# Design review: a minibinder for an Aha1-like C-terminal domain

The starting design is an 86-residue helical minibinder that lays its first helix against the target, an Activator of Hsp90 ATPase homologue 1/2-like C-terminal domain-containing protein. Every structure and change in binding described here is computed, not measured.

Target sequence: MANPQTQQAISLEVRRTIDAPRSKVYAAWTDPKQFEQWFPPEGFECKVADMDLRPGGSYRVGVKPADDDMFYAFGTYKEVRPPERLAFTWGWTDSDHDWNNSLVTIDFHDAGGKTEIVIKHEGFSSEAPRDEHTIGWNKCIDRVAQLVSKS

Starting binder: MKKIDMKDGFLASIAVTRFVRKYEKKIEGGFISEKEFLELVKKRFSNIRELFLKLKKVAEKGELTPSEEFLYRIMEKYIKEFPELQ

On helix 1, binder Phe10, Leu11 and Ile14 meet a largely aromatic target surface around Trp92. Further along, binder Arg18 and Arg21 pair with aspartates in the target's loops. The binder's N-terminal loop lies along target Pro41, Gly43 and Phe44, while helix 3 and the following loop meet target Glu127, Ala128 and Glu132. Each mutant is compared with the parent sequence, meaning the best design up to that point.

## R21S

Binder Arg21, on helix 1, forms a salt bridge with target Asp96. R21S probably leaves the binder binding far less tightly. No reliable bound arrangement emerges, perhaps because serine has neither the charge nor the reach for this acidic loop.

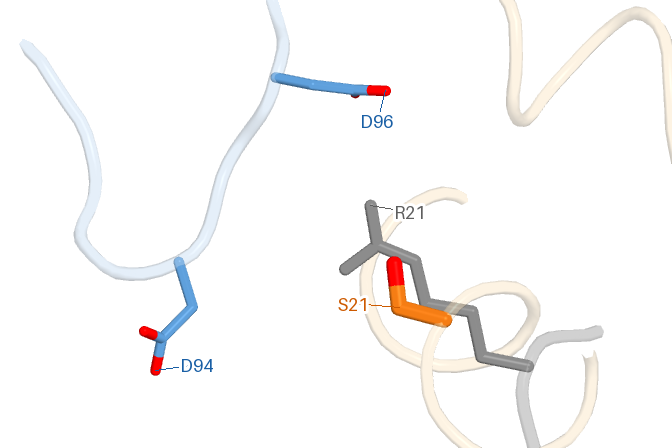
R21S beside target Asp94 and Asp96, with the old side chain gray, the new one orange and target residues blue. Here and below, any dashes link polar atoms that lie close in one sampled model; a bond that most other predictions lack is treated as absent in the text.

## F10M+L11Y

Binder Phe10 sits against target Trp92, His97, Trp99, Pro129, Glu132 and His133, and Leu11 against Pro41, Phe44, Val63, Phe71 and Trp92. This mutant is predicted to bind about as tightly as the parent sequence, which stays.

Met10 keeps target Trp92 and His133 but shifts toward Gly136 and Trp137. Tyr11 loses target Phe44 and hydrogen-bonds to the Phe39 backbone. The swaps may offset each other, or both may be neutral.

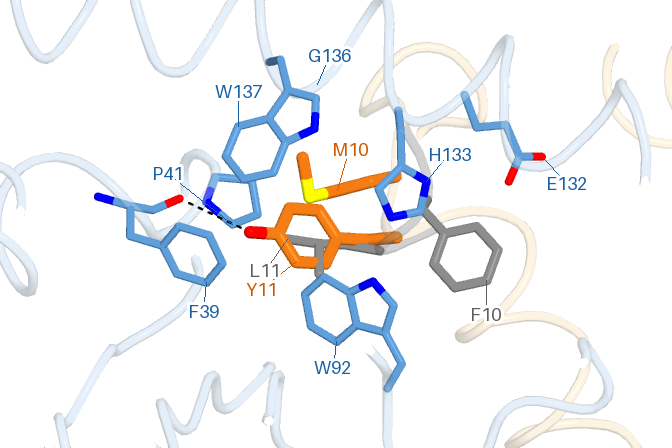
F10M+L11Y among target Phe39, Pro41, Trp92, His133 and Trp137.

## R21Y+S67N

Binder Arg21 pairs with target Asp96, which Ser67 on helix 4 only grazes. In the model, the mutant behaves as a severely compromised binder and finds no dependable position. As with R21S, the positive charge is gone, a plausible cause, although Asn67 may contribute.

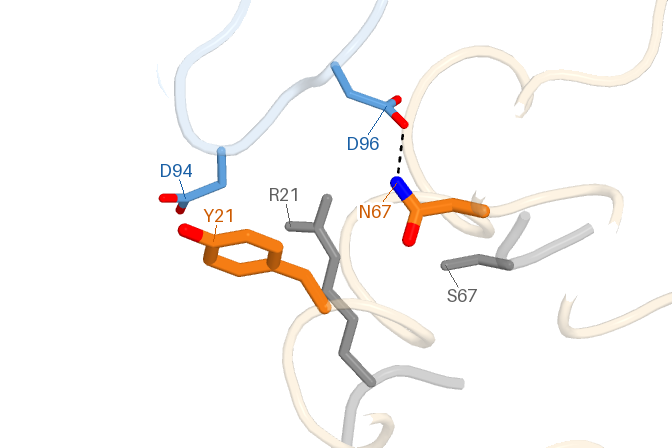
R21Y+S67N near target Asp94 and Asp96.

## S13H

Binder Ser13, on helix 1, hydrogen-bonds to target Glu132. The S13H mutant is expected to keep the affinity of the parent sequence and is not carried forward. His13 rests on target Glu132 and His97 and hydrogen-bonds to Ser95 and His97, apparently an even trade of polar contacts.

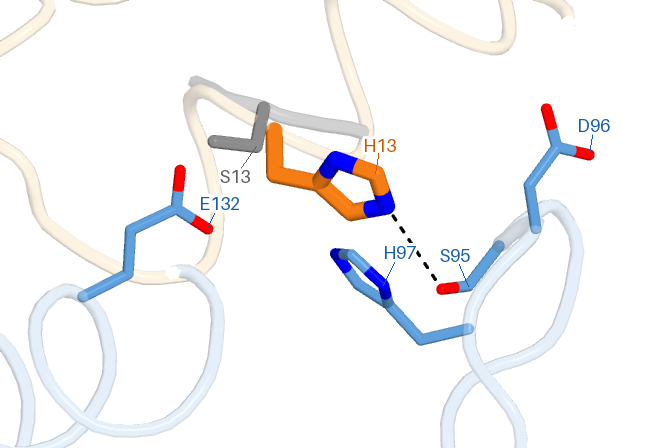
S13H with target Ser95, His97 and Glu132.

## I4K+F10Y

Binder Ile4, in the N-terminal loop, leans on target Phe44, and Phe10 occupies the site beside Trp92. With these swaps, the target is predicted to find the binder a much looser partner, and the docking is uncertain. Either a charge beside Phe44 or a buried hydroxyl at position 10 could be responsible.

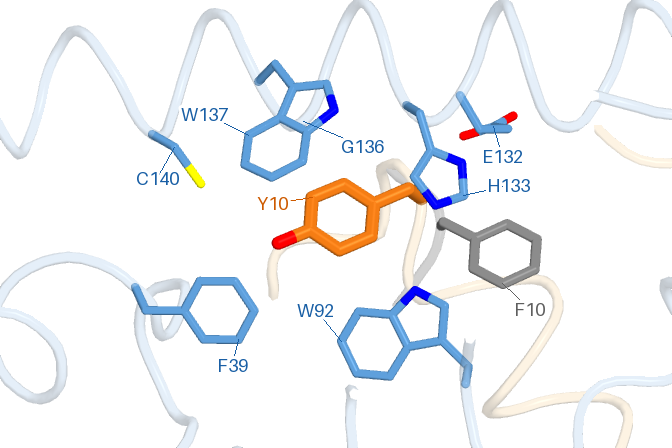
F10Y with target Phe39, Trp92, Glu132, His133 and Trp137.

## G9Y

Binder Gly9, just before helix 1, makes only glancing contact with target Glu132. The binder bearing G9Y falls far short of the parent sequence in predicted binding. No convincing complex forms; the turn may need glycine's backbone freedom or lack room for a ring.

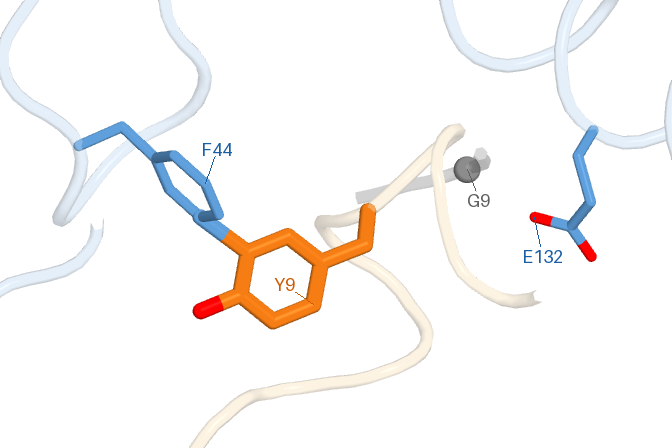
G9Y with target Phe44 and Glu132.

## R44Q+E63L

Binder Arg44, on helix 2, brushes target Pro65 and Asp68. Binder Glu63, in a loop, hydrogen-bonds to the backbone of target Glu127 and Ala128, despite the like charge on Glu127. The pair probably weakens binding greatly, and the binder cannot be placed reliably. Losing those hydrogen bonds may outweigh any relief from repulsion, but R44Q also removes a positive charge near an acidic loop.

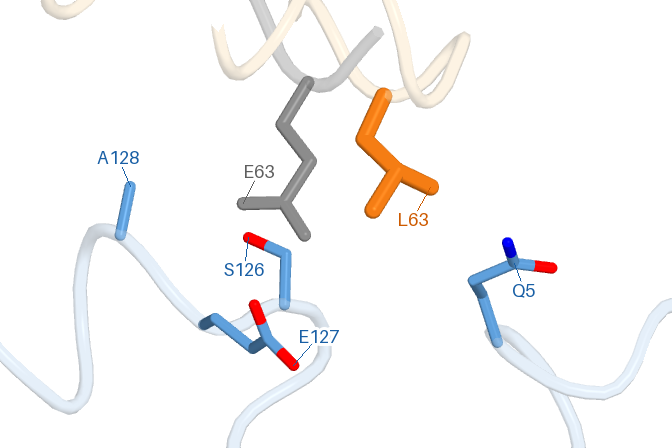
E63L with target Ser126, Glu127 and Ala128.

## F10L

Here only binder Phe10 changes, at its site among target Trp92, Trp99 and His133. The mutant is predicted to bind far less tightly than the parent sequence, with no settled binding mode. Hydrophobicity alone seems insufficient. Since flexible methionine is tolerated alongside L11Y, branched leucine may simply be the wrong shape.

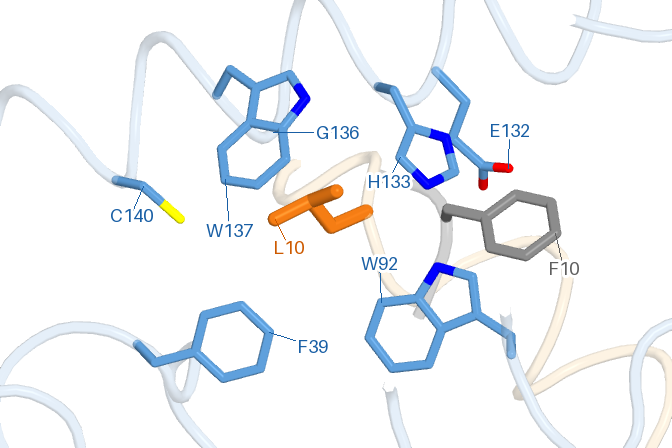
F10L with target Phe39, Trp92, His133 and Trp137.

## F10H+I14H

Binder Phe10 and Ile14, a helical turn apart, both touch target Trp92, and Ile14 also touches Phe71. The mutant is modelled as a badly compromised binder without a trustworthy placement. Polar imidazoles are likely costly to bury here, though the two swaps cannot be separated.

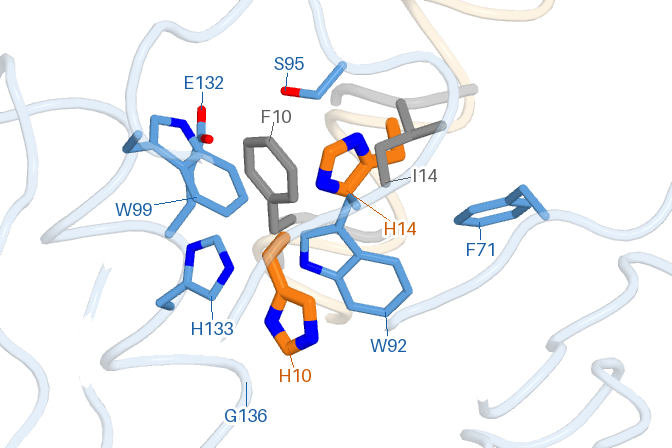
F10H+I14H with target Phe71, Trp92, Trp99 and His133.

## D8M+Y78H

Binder Asp8, in the N-terminal loop, lies against target Pro41, while Tyr78 on helix 4 has no lasting target contact. The mutant is expected to gain affinity and becomes the parent sequence.

Met8 rests on target Phe44, and His78 stays off the interface. Binder Arg44 gains a salt bridge to target Asp68, while Leu11 loses target Val63. Replacing a carboxylate with a nonpolar chain beside an aromatic ring is a plausible benefit, but neither swap is tested alone.

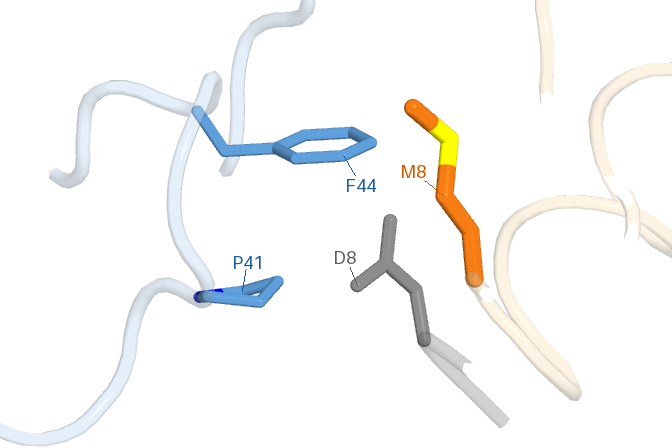
D8M with target Pro41 and Phe44.

## R44A+K54E

Binder Arg44 now forms a salt bridge with target Asp68, and Lys54 on helix 3 forms one with target Glu132. With these swaps, the target is predicted to find the binder a looser partner. Neither new residue holds a contact, suggesting that this acidic rim favors positive charge in at least one of these places.

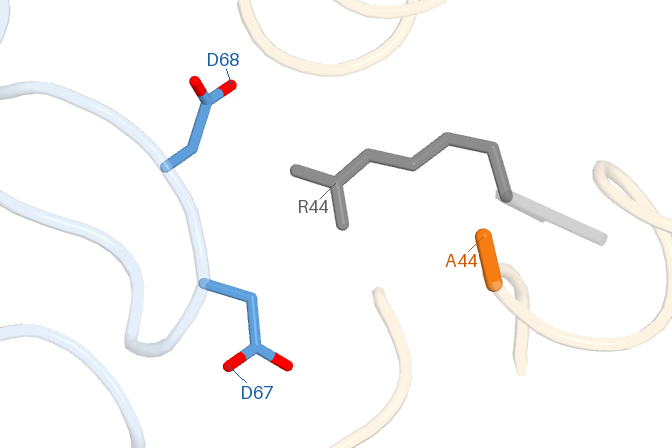
R44A near target Asp67 and Asp68.

## I14V

In the parent sequence, binder Ile14 touches target Phe71, Trp92 and Asp94. The binder bearing I14V underperforms it in predicted binding. Val14 keeps Phe71 and Asp94 but no longer reaches Trp92, so the missing carbon probably leaves a gap.

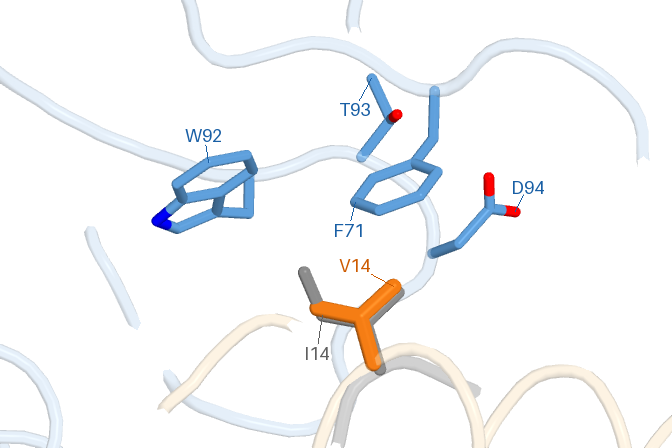
I14V with target Phe71, Trp92 and Asp94.

## A15M

Binder Ala15, on helix 1, makes no consistent target contact. A15M probably leaves the binder binding more tightly, and it joins the parent sequence. Met15 reaches target Phe44 and Pro65. This added nonpolar contact appears to outweigh the loss of the salt bridge from binder Arg44 to target Asp68.

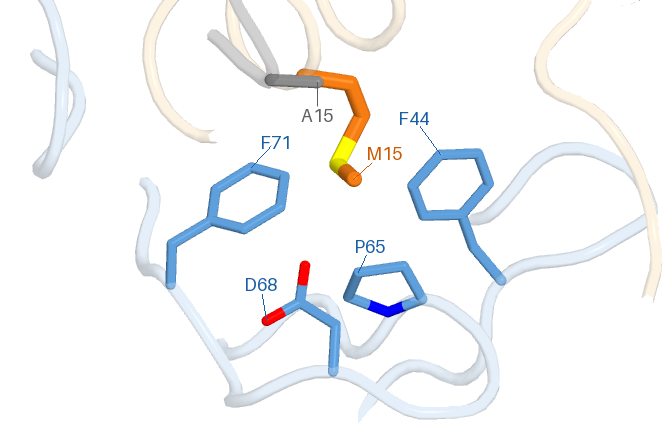
A15M with target Phe44, Pro65, Asp68 and Phe71.

## K2V+L11Y

Binder Lys2 now pairs with target Glu42, and Leu11 touches target Pro41, Phe44, Phe71 and Trp92. This mutant is predicted to bind more tightly than the parent sequence and replaces it.

Val2 lies against target Gly43, Pro65 and Asp67, making a backbone hydrogen bond to Asp67. Tyr11 keeps the leucine's contacts, adds target Val63 and hydrogen-bonds to the Phe39 backbone. Binder Arg44 regains target Asp68. Both swaps look useful, but L11Y brings no net gain when paired with F10M, and neither can take sole credit here.

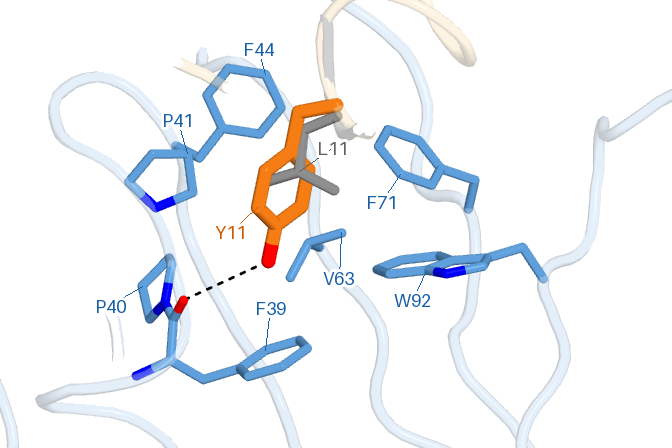
L11Y with target Phe39, Pro41, Phe44, Val63, Phe71 and Trp92.

## Y11E+T65S

Binder Tyr11 spans the target surface from Phe39 to Trp92. Binder Thr65, in the loop before helix 4, hydrogen-bonds to target Asp96 and touches His97. The mutant is modelled as a compromised binder.

Glu11 loses target Val63, Trp92 and the bond to Phe39. Ser65 keeps target Asp96 but loses His97, and binder Val2 releases target Pro65 and Asp67. Any of these losses could contribute.

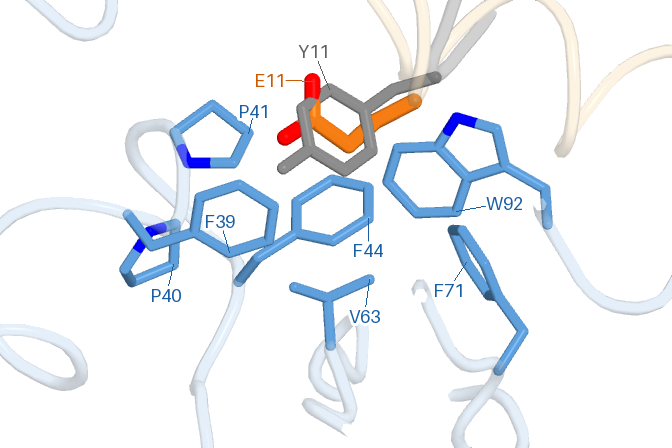
Y11E, from Y11E+T65S, with target Phe39, Pro41, Phe44, Phe71 and Trp92.

## Y11E+I79K

Binder Tyr11, with its bond to target Phe39, is again replaced, now together with Ile79, a helix 4 residue with no persistent target contact. The mutant is expected to keep roughly the affinity of the parent sequence, which stays.

Glu11 loses the same contacts as before, and Lys79 stays clear of the target. Binder Phe10 shifts from target His97, Trp99 and Pro129 toward Phe39 and Gly136. The contacts do not explain why predicted binding holds, and the result cautions against blaming Y11E alone for the previous loss.

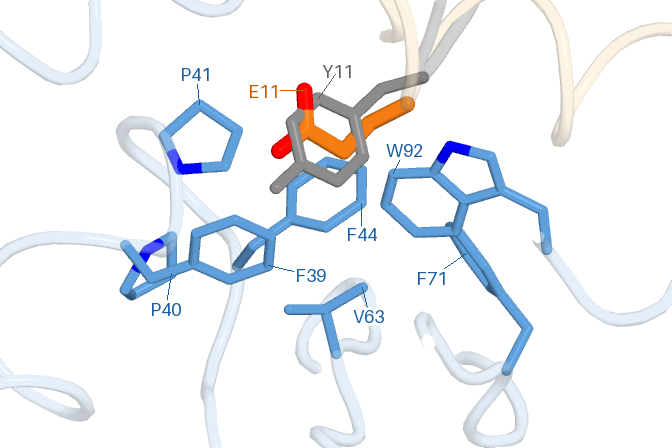
Y11E, from Y11E+I79K, with target Phe39, Pro41, Phe44, Phe71 and Trp92.

## The final design

The best design carries K2V+D8M+L11Y+A15M+Y78H. It is predicted to bind far better than the start, with a confidently modelled interface.

Final binder: MVKIDMKMGFYASIMVTRFVRKYEKKIEGGFISEKEFLELVKKRFSNIRELFLKLKKVAEKGELTPSEEFLYRIMEKHIKEFPELQ

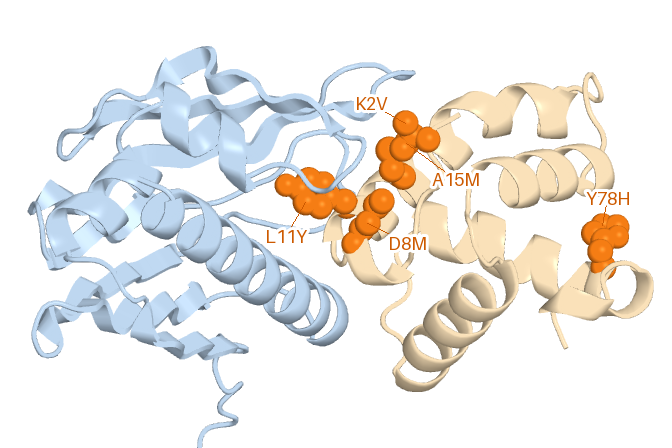
The final complex, with the target pale blue, the binder pale orange and side chains that differ from the start as orange spheres.

## What this target wants

The predictions favor a well-fitted nonpolar core on helix 1, with Phe10 and Ile14 against target Trp92. Tyr11 adds a backbone hydrogen bond, although this position is more tolerant. They also favor nonpolar side chains around target Phe44 and Pro65. Met15 is the one gain isolated by a single swap, while Val2 and Met8 arrive in pairs and Ile4 is retained throughout.

Around this core, the predictions favor positive charges facing the target's acidic residues. Binder Arg21 at target Asp96 has the clearest support, followed by Arg44 and Lys54 together; Arg18 and Lys61 make salt bridges but are untested. Gly9 and, less certainly, Glu63 are worth keeping. They disfavor leucine at binder position 10, a shorter chain at 14, histidines at both, a bulky ring at 9 and loss of the charge at 21.